# Reshaping a nanobody against carbon monoxide dehydrogenase subunit G

The surface this nanobody covers is a largely acidic patch, built from a helical stretch and the neighboring strands and loops. It belongs to carbon monoxide dehydrogenase subunit G from a Gammaproteobacteria bacterium.

Target sequence: MEQSGEYTVSASRERVWEALNDPEVLERCVEGCRSMTVTGEGEFEAVVAAKVGPVKATFTAAIELQDVVAPESYRLQVGVKGGAAGFAKGSAAVQLAECSRDETRLTYHIEGSIGGKLAQIGSRLVQAAARKMAASFFERFAVDIGRSQGV

Starting nanobody: QVQLQESGGGLVQAGGSLTLSCAVSGLTLSRAVVGWFRQAPGKEREFVAAINVRAFLTYYTDSVKGRFTISRDNAKNTVFLQMNSLKPEDTAVYYCAAGRKVYSDYVYRAEEWDYWGQGTQVTVSS

Here is the predicted structure of the unmutated complex.
């Protein structure tokens, strides 16, 4: 499955980059996130409670950053395990471009595959959940970074 | 309990080099921004350099760019400031500082930093 999107964020590119790499910001912006832990340089582990169609489970995601060009771009490699609920793996490419001093264009492209009971649910429901999660994340992110600038 | 311990200060002639170290305990480098401020006699404490390990970024005040390099050793949980081409104007007490939510917009503001070391004297003679 594949998904792409574009968002304009009212902050400088460096500020957006700093926030995208802050585990406390990520924990607040990922819906259902119970923890976001740094496990090494460019490595994270997230624990997320999520519902995909009829499946409700706690998922563990291992995340590794690759091809980092700060503050412009990186790739994420993600492995997700939900125990009996199934598993997923994927990658995300993230790019930041300056629109102005206080405005950044964020683009992303996500690719992934699923297995186990998640695959049995059907690709339409899994893609819908993924789109909802991505939209929720960036909505929360735009609010979070806007609030931080006002301080 | 977070503690910062500076070392490596001393007396050096203009044009010389020194390396400052900041050993950090109670906080891993990957969870913090760690940096250096300095205070010359009669002046306010001013920002010198910082490293944000999780964001893969370093920050420098303009007067030290190209002369100073900040780096880290994650295994030793230690940050270093390599100071080259030193000038008498670099004479100051150098303080290590750490903060969890210090961003580039506020890195130069001493009040935004949560933890401070005791300081180490750097004296550059002409």
């Amino acid at each position: 499955m594949e998904q792409s999107g574009e968002y304009t964020v009212s902050a400088s590119r460096e500020r957006v980059w700093e926030a995208l790499n802050d585990p406390e910001v990520l924990e607040r912006c990922v819906e259902g996130c119970r923890s976001m832990t740094v496990t090494g340089e460019g490595e994270f582990e997230a624990v997320v409670a999520a519902k995909v169609g009829p499946v409700k489970a706690t998922f563990t995601a291992a995340i590794e950053l690759q091809d980092v060009v700060a503050p412009e771009s990186y790739r994420l490699q993600v492995g997700v395990k939900g125990g009996a609920a199934g598993f997923a793996k994927g990658s995300a490419a993230v790019q930041l471009a300056e629109c102005s001093r206080d405005e950044t264009r964020l683009t992303y492209h996500i690719e992934g595959s699923i297995g186990g009971k998640l695959a049995q649910i059907g690709s339409r429901l899994v893609q819908a959940a993924a789109r909802k999660m991505a939209a929720s994340f960036f909505e929360r992110f735009a609010v979070d970074i806007g609030r931080s600038q006002g301080v | 309990q977070v503690q910062l311990q500076e070392s490596g200060g001393g007396l050096v002639q203009a044009g010389g080099s020194l390396t400052l170290s900041c050993a950090v305990s109670g906080l891993t480098l990957s969870r913090a921004v760690v940096g250096w401020f300095r205070q010359a006699p009669g002046k306010e404490r001013e920002f010198v350099a910082a490293i944000n390990v999780r964001a893969f970024l370093t920050y420098y005040t303009d007067s030290v760019k190209g002369r100073f390099t900040i780096s880290r050793d994650n295994a030793k949980n230690t940050v270093f400031l390599q100071m080259n081409s030193l000038k008498p104007e670099d004479t100051a007490v150098y303080y290590c500082a750490a903060g969890r939510k210090v961003y580039s917009d506020y890195v130069y503001r001493a009040e935004e930093w949560d933890y401070w070391g005791q300081g180490t004297q750097v004296t550059v003679s002409s």

Every structure here is computed, as is every verdict on binding; nothing is measured. Each design is compared with its parent, the best design up to that point. Residues are numbered sequentially along each chain, with no antibody scheme, and substitutions are always in the binder.

## S104N

Ser104, in CDR3, hydrogen-bonds to the target's Glu14 and Glu18 and rests against Glu14. Under S104N, predicted affinity drops sharply. The variant has no reliable placement on the target. A small hydroxyl probably fits between these helical glutamates in a way the longer amide cannot.

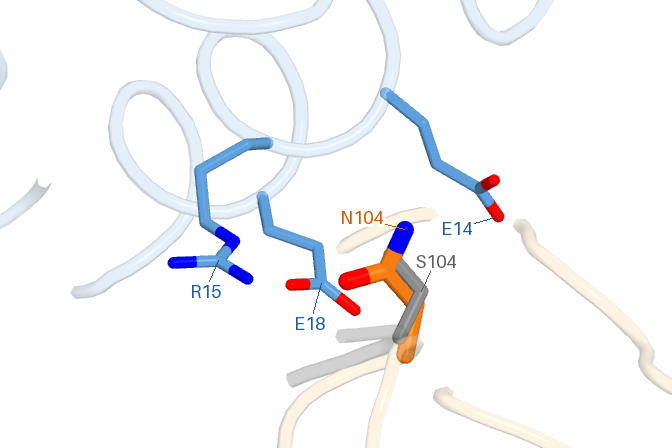
S104N beside target Glu14, Arg15 and Glu18, with the old side chain gray, the new one orange and target residues blue. Here and below, any dashes link polar atoms that lie close in one sampled model; the text follows the consensus of the predictions, so the two can differ.

## K101H

Lys101, also in CDR3, forms a salt bridge with the target's Glu24 but sits near its positively charged Arg28. After K101H, the binder is predicted to hold on more tightly than the parent does. Histidine hydrogen-bonds to Asp22 and Glu24 and leans on the latter, while binder Arg31 gains a hydrogen bond to the backbone of target Val38. Reaching both acids while escaping Arg28 plausibly helps. This design becomes the parent.

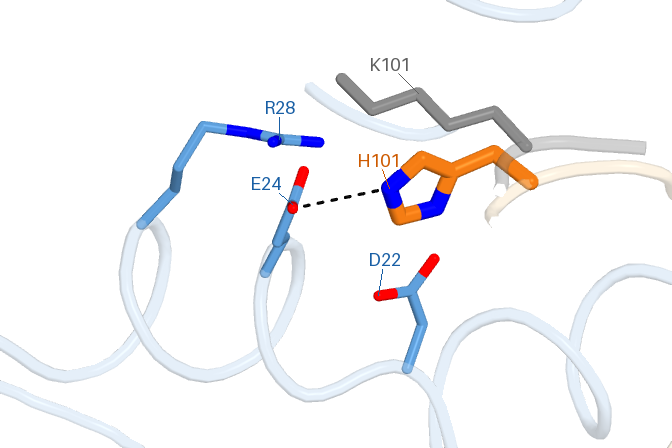
K101H with target Asp22, Glu24 and Arg28.

## S30Y, R54Q and Y106L

Ser30 in CDR1 only grazes the target's Val38, Gly40 and Glu41. Arg54 in CDR2 hydrogen-bonds to the Asn21 backbone and pairs with Asp22, while Tyr106 in CDR3 has no lasting contact. Should the binder carry S30Y, R54Q and Y106L, its affinity is expected to rise.

Tyr30 lies along the target from Val38 to Glu41, Gln54 meets Pro23, and Leu106 reaches Val151. The added packing may outweigh the lost salt bridge, though the credit cannot be divided. All three are carried forward.

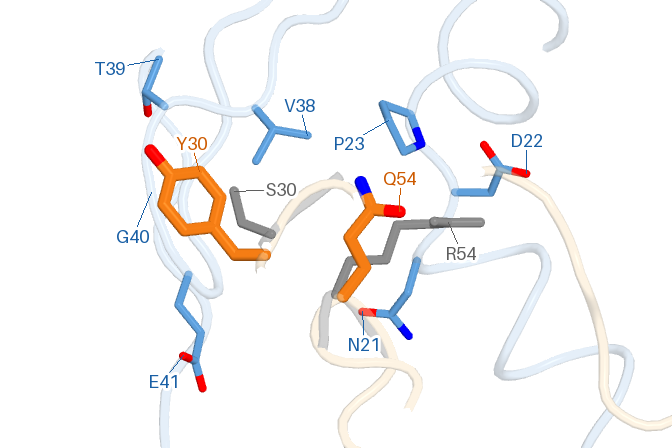
R54Q and S30Y with target Asn21 to Pro23 and Val38 to Glu41.

## G99A, H101K and Y108T

In CDR3, His101 bonds to the target's Asp22 and Glu24, whereas Gly99 and Tyr108 make no regular contact. If G99A, H101K and Y108T are made, predicted binding is better.

The restored lysine now forms salt bridges with both acids, with no close approach to Arg28, so its surroundings seem to matter. Ala99 and Thr108 stay off the target, and any effect on loop shape is conjecture. This is the new parent.

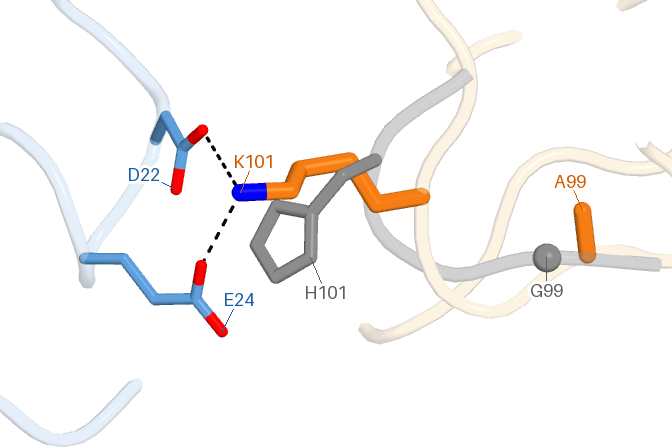
H101K and G99A with target Asp22 and Glu24.

## R31E, V53T and Y59F

Arg31 in CDR1 bonds to the target's Val38 backbone. In CDR2, Val53 rests on Glu41 and Tyr59 hydrogen-bonds to Glu18. Under R31E, V53T and Y59F, computed affinity falls steeply.

Thr53 still meets Glu41, and binder Phe56 picks up Leu65, but Glu31 loses its hold and Phe59 merely brushes Glu18. Lost hydrogen bonds and added negative charge near an acidic surface are both plausible causes. The parent stays.

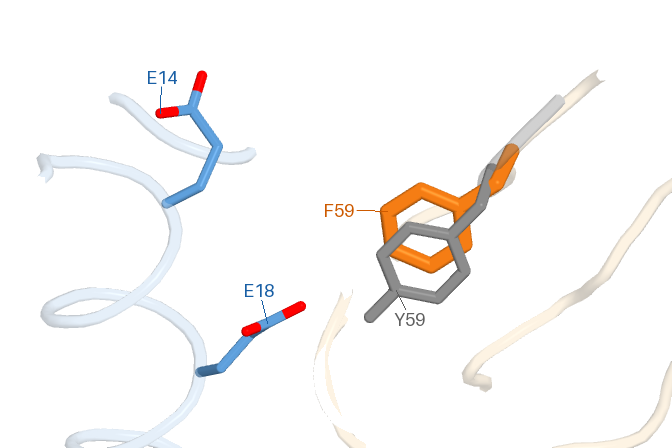
Y59F with target Glu14 and Glu18.

## F56I, Y103F and D105Y

Phe56 in CDR2 nestles against the target's Glu41, Gly42 and Val68. In CDR3, Tyr103 lies across Arg15, Glu18 and Asp22, hydrogen-bonding to the last, and Asp105 pairs with Arg15. After F56I, Y103F and D105Y, the modelled grip is far looser than the parent's.

No dependable complex emerges. A ring, a hydroxyl and a charge vanish together, and any of them could matter.

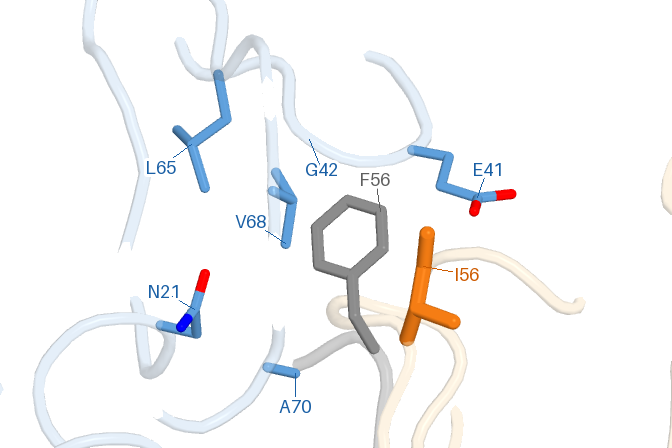
F56I overlaid on the parent's pose, with target Glu41, Gly42, Leu65 and Val68.

## Y30R

Tyr30 covers the target's strand and turn from Val38 to Glu41. Should the binder carry Y30R, its affinity is predicted to fall a long way.

Arginine touches only Val38 and Gly40 and forms no salt bridge with Glu41. Binder Ser104 gains packing on Glu14, but Arg31 loses its backbone bond. This stretch apparently suits a broad ring better than a flexible cation.

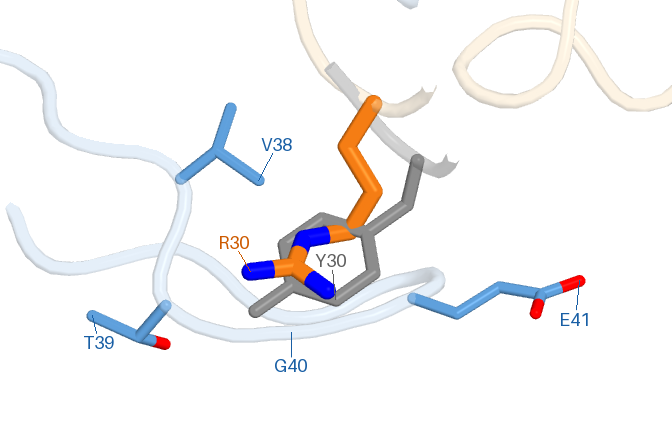
Y30R with target Val38, Thr39, Gly40 and Glu41.

## Q54K, F56N and Y103N

In the current parent, Gln54 only skims the target's Asn21, Val38 and Phe44. Phe56 sits by Gly42 and Val68, and Tyr103 on the helix. If Q54K, F56N and Y103N are made, binding is predicted to be much poorer.

The binder's position becomes uncertain. Trading two aromatic rings for small amides probably sacrifices substantial packing, and the lysine's part is unknown.

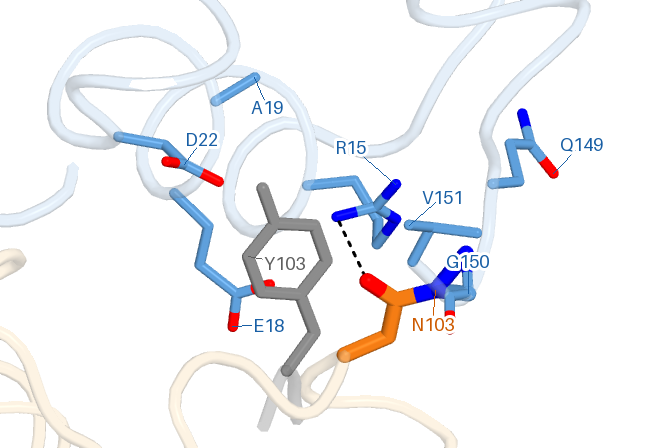
Y103N with target Arg15, Glu18, Ala19 and Asp22.

## Y30S, Q54F and K101R

Tyr30 spans the target's Val38 to Glu41, Gln54 makes glancing contacts, and Lys101 bridges Asp22 and Glu24. Under Y30S, Q54F and K101R, expected affinity goes far down.

Phe54 settles against Asn21 and Pro23, but Ser30 scarcely reaches Val38. Arg101 keeps both salt bridges while coming close to the target's Arg28. Lost packing and charge repulsion may both contribute.

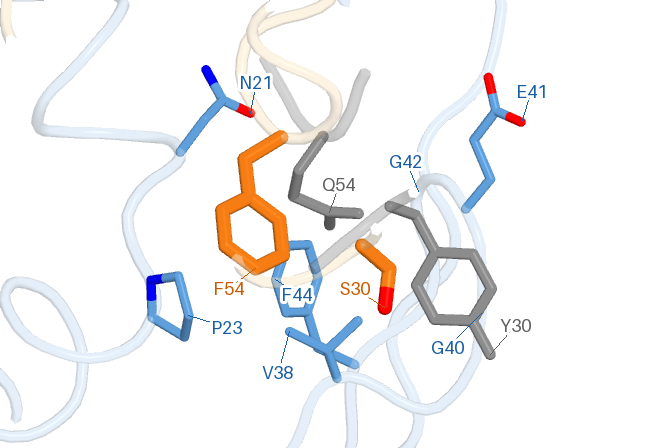
Q54F and Y30S with target Asn21, Pro23, Val38, Gly40 and Glu41.

## Y30S, K101M and Y103R

Tyr30 lies on the target's strand, Lys101 pairs with Asp22 and Glu24, and Tyr103 covers Arg15, Glu18 and Asp22. After Y30S, K101M and Y103R, the binder is predicted to hold on much more loosely than the parent.

No convincing arrangement is found. Methionine cannot make salt bridges and both tyrosine rings are gone, so several anchors may fail at once.

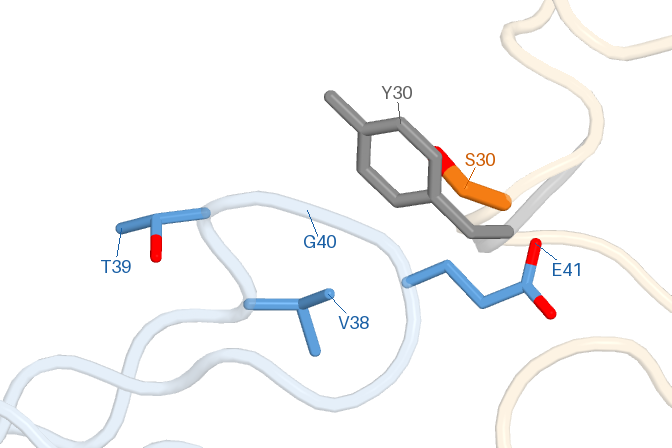
Y30S superimposed on the parent's pose, with target Val38 to Glu41.

## Y30D

Tyr30 is again the site, with its ring along the target's Val38 to Glu41. Should the binder carry Y30D, its computed affinity will fall sharply.

Aspartate keeps only the Val38 contact. Since both charges fare badly here, lost coverage is the simplest shared explanation, although nearby Glu41 may also disfavor an acid.

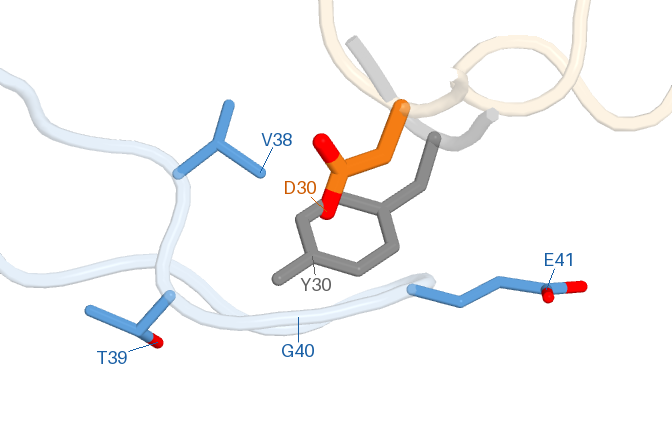
Y30D with target Val38, Thr39, Gly40 and Glu41.

## Y59F, Y103E and D105S

All three sites face the target's helix: Tyr59 bonds to Glu18, Tyr103 spans Arg15 to Asp22, and Asp105 pairs with Arg15. If Y59F, Y103E and D105S are made, modelled binding is far weaker.

Phe59 just grazes Glu14, Glu103 hardly meets Glu18, and Ser105 has no lasting partner. Binder Phe56 gains Leu65, which evidently cannot offset the thinned helix contacts.

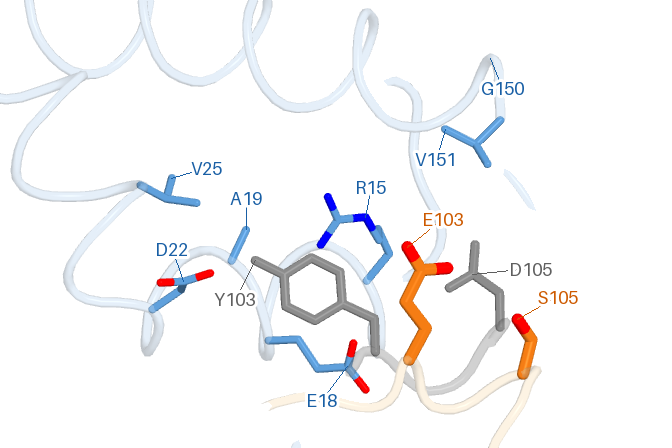
Y103E and D105S with target Arg15, Glu18, Ala19 and Asp22.

## Y59F, Y103K and S104V

Tyr59, Tyr103 and Ser104 converge on the target's Glu18, and their hydroxyls serve a row of acids from Glu14 to Asp22. Under Y59F, Y103K and S104V, predicted affinity plunges.

The complex cannot be modelled with confidence. Removing all three hydroxyls likely dismantles this network, and S104N has already shown how sensitive position 104 is.

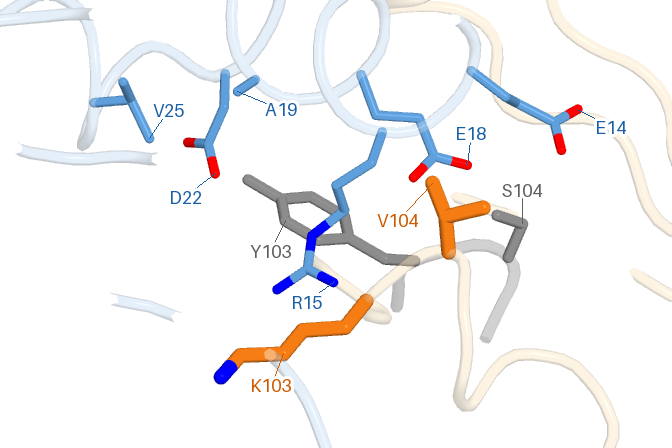
Y103K and S104V placed on the parent's pose, with target Glu14, Arg15, Glu18 and Asp22.

## R31V, F56W and D105W

Arg31 bonds to the target's Val38 backbone, Phe56 fits against Glu41, Gly42 and Val68, and Asp105 pairs with Arg15. After R31V, F56W and D105W, the expected hold is much weaker than the parent's.

There is no trustworthy structure to inspect. Two polar links are removed, and the bulky tryptophans may crowd the interface.

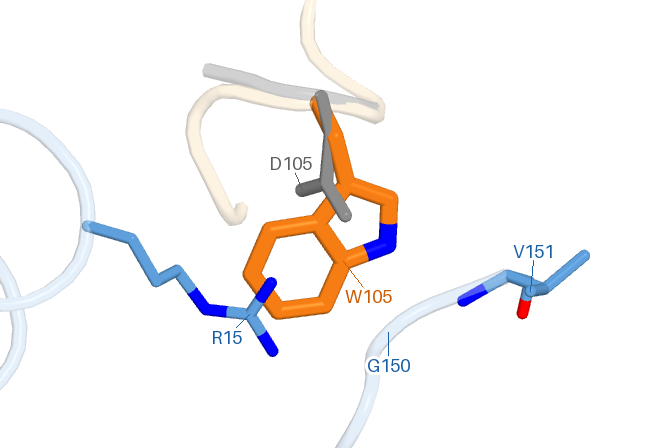
D105W overlaid on the parent's pose, with target Arg15, Gly150 and Val151.

## F56Y, L57N and Y103R

Beside Phe56 and its loop contacts, Leu57 tucks against the target's Glu14, Trp17, Glu18 and Ala70. Tyr103 lies over Arg15, Glu18 and Asp22. Should the binder carry F56Y, L57N and Y103R, its affinity is predicted to drop heavily.

Tyr56 retains the ring's contacts and adds a hydrogen bond to the Gly42 backbone. However, Asn57 only brushes Trp17 and Ala70, and Arg103 faces the like-charged Arg15. The bonds from Tyr59 to Glu18 and from Ser104 to Glu14 disappear too. Positions 57 and 103 look the likelier culprits.

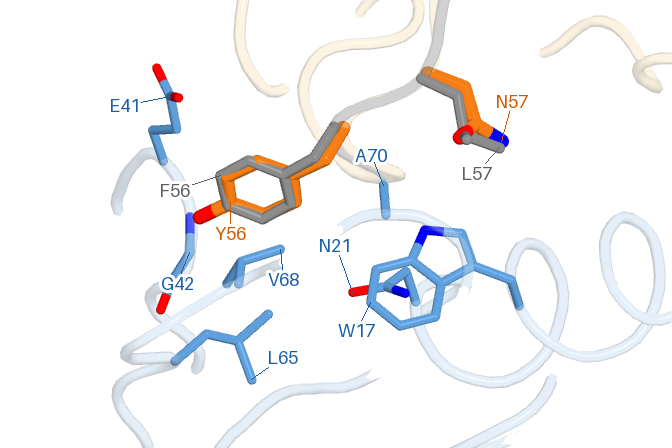
F56Y and L57N with target Trp17, Glu41, Gly42, Val68 and Ala70.

## S30Y, R54Q, G99A, Y106L and Y108T together

The best design overall comes from G99A, H101K and Y108T. It differs from the start at five positions, with Lys101 restored. It is predicted to bind far better than the starting nanobody, and its interface is modelled with confidence.

Final nanobody: QVQLQESGGGLVQAGGSLTLSCAVSGLTLYRAVVGWFRQAPGKEREFVAAINVQAFLTYYTDSVKGRFTISRDNAKNTVFLQMNSLKPEDTAVYYCAAARKVYSDLVTRAEEWDYWGQGTQVTVSS

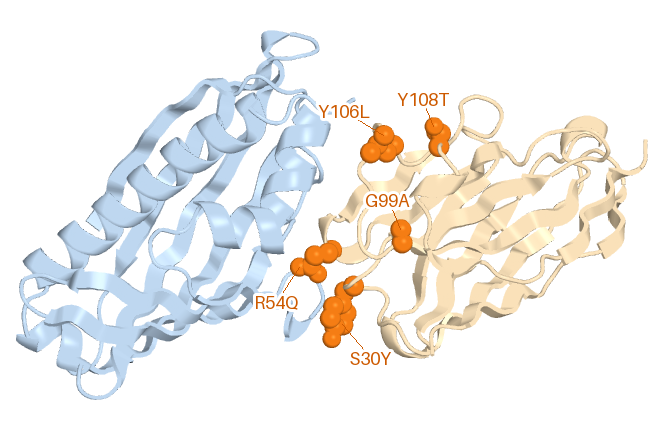
The final complex, with the target pale blue, the binder pale orange and side chains that differ from the start as orange spheres.

## What this target wants

Along the target's helix, the predictions favor a small hydroxyl at binder position 104 and tyrosines at 59 and 103 to bond with Glu14, Glu18 and Asp22. They also favor an acid at 105 for Arg15, and a donor at 101 that reaches Asp22 and Glu24 while staying clear of Arg28.

Over the strand and loops, they favor a broad ring at 30, an aromatic at 56 and leucine at 57 against Trp17. Binder Arg31 and Ala55 add hydrogen bonds involving backbone, while Val53 and the framework's Arg72 and Asn74 surround the target's Glu41.

The clearest things to avoid, each tested alone, are arginine or aspartate at 30 and asparagine at 104. Grouped substitutions also warn against stripping hydroxyls from the helix contacts or placing positive charge beside Arg15. Acidic as this patch is, the predictions favor close packing and well-placed hydrogen bonds over simply adding positive charge.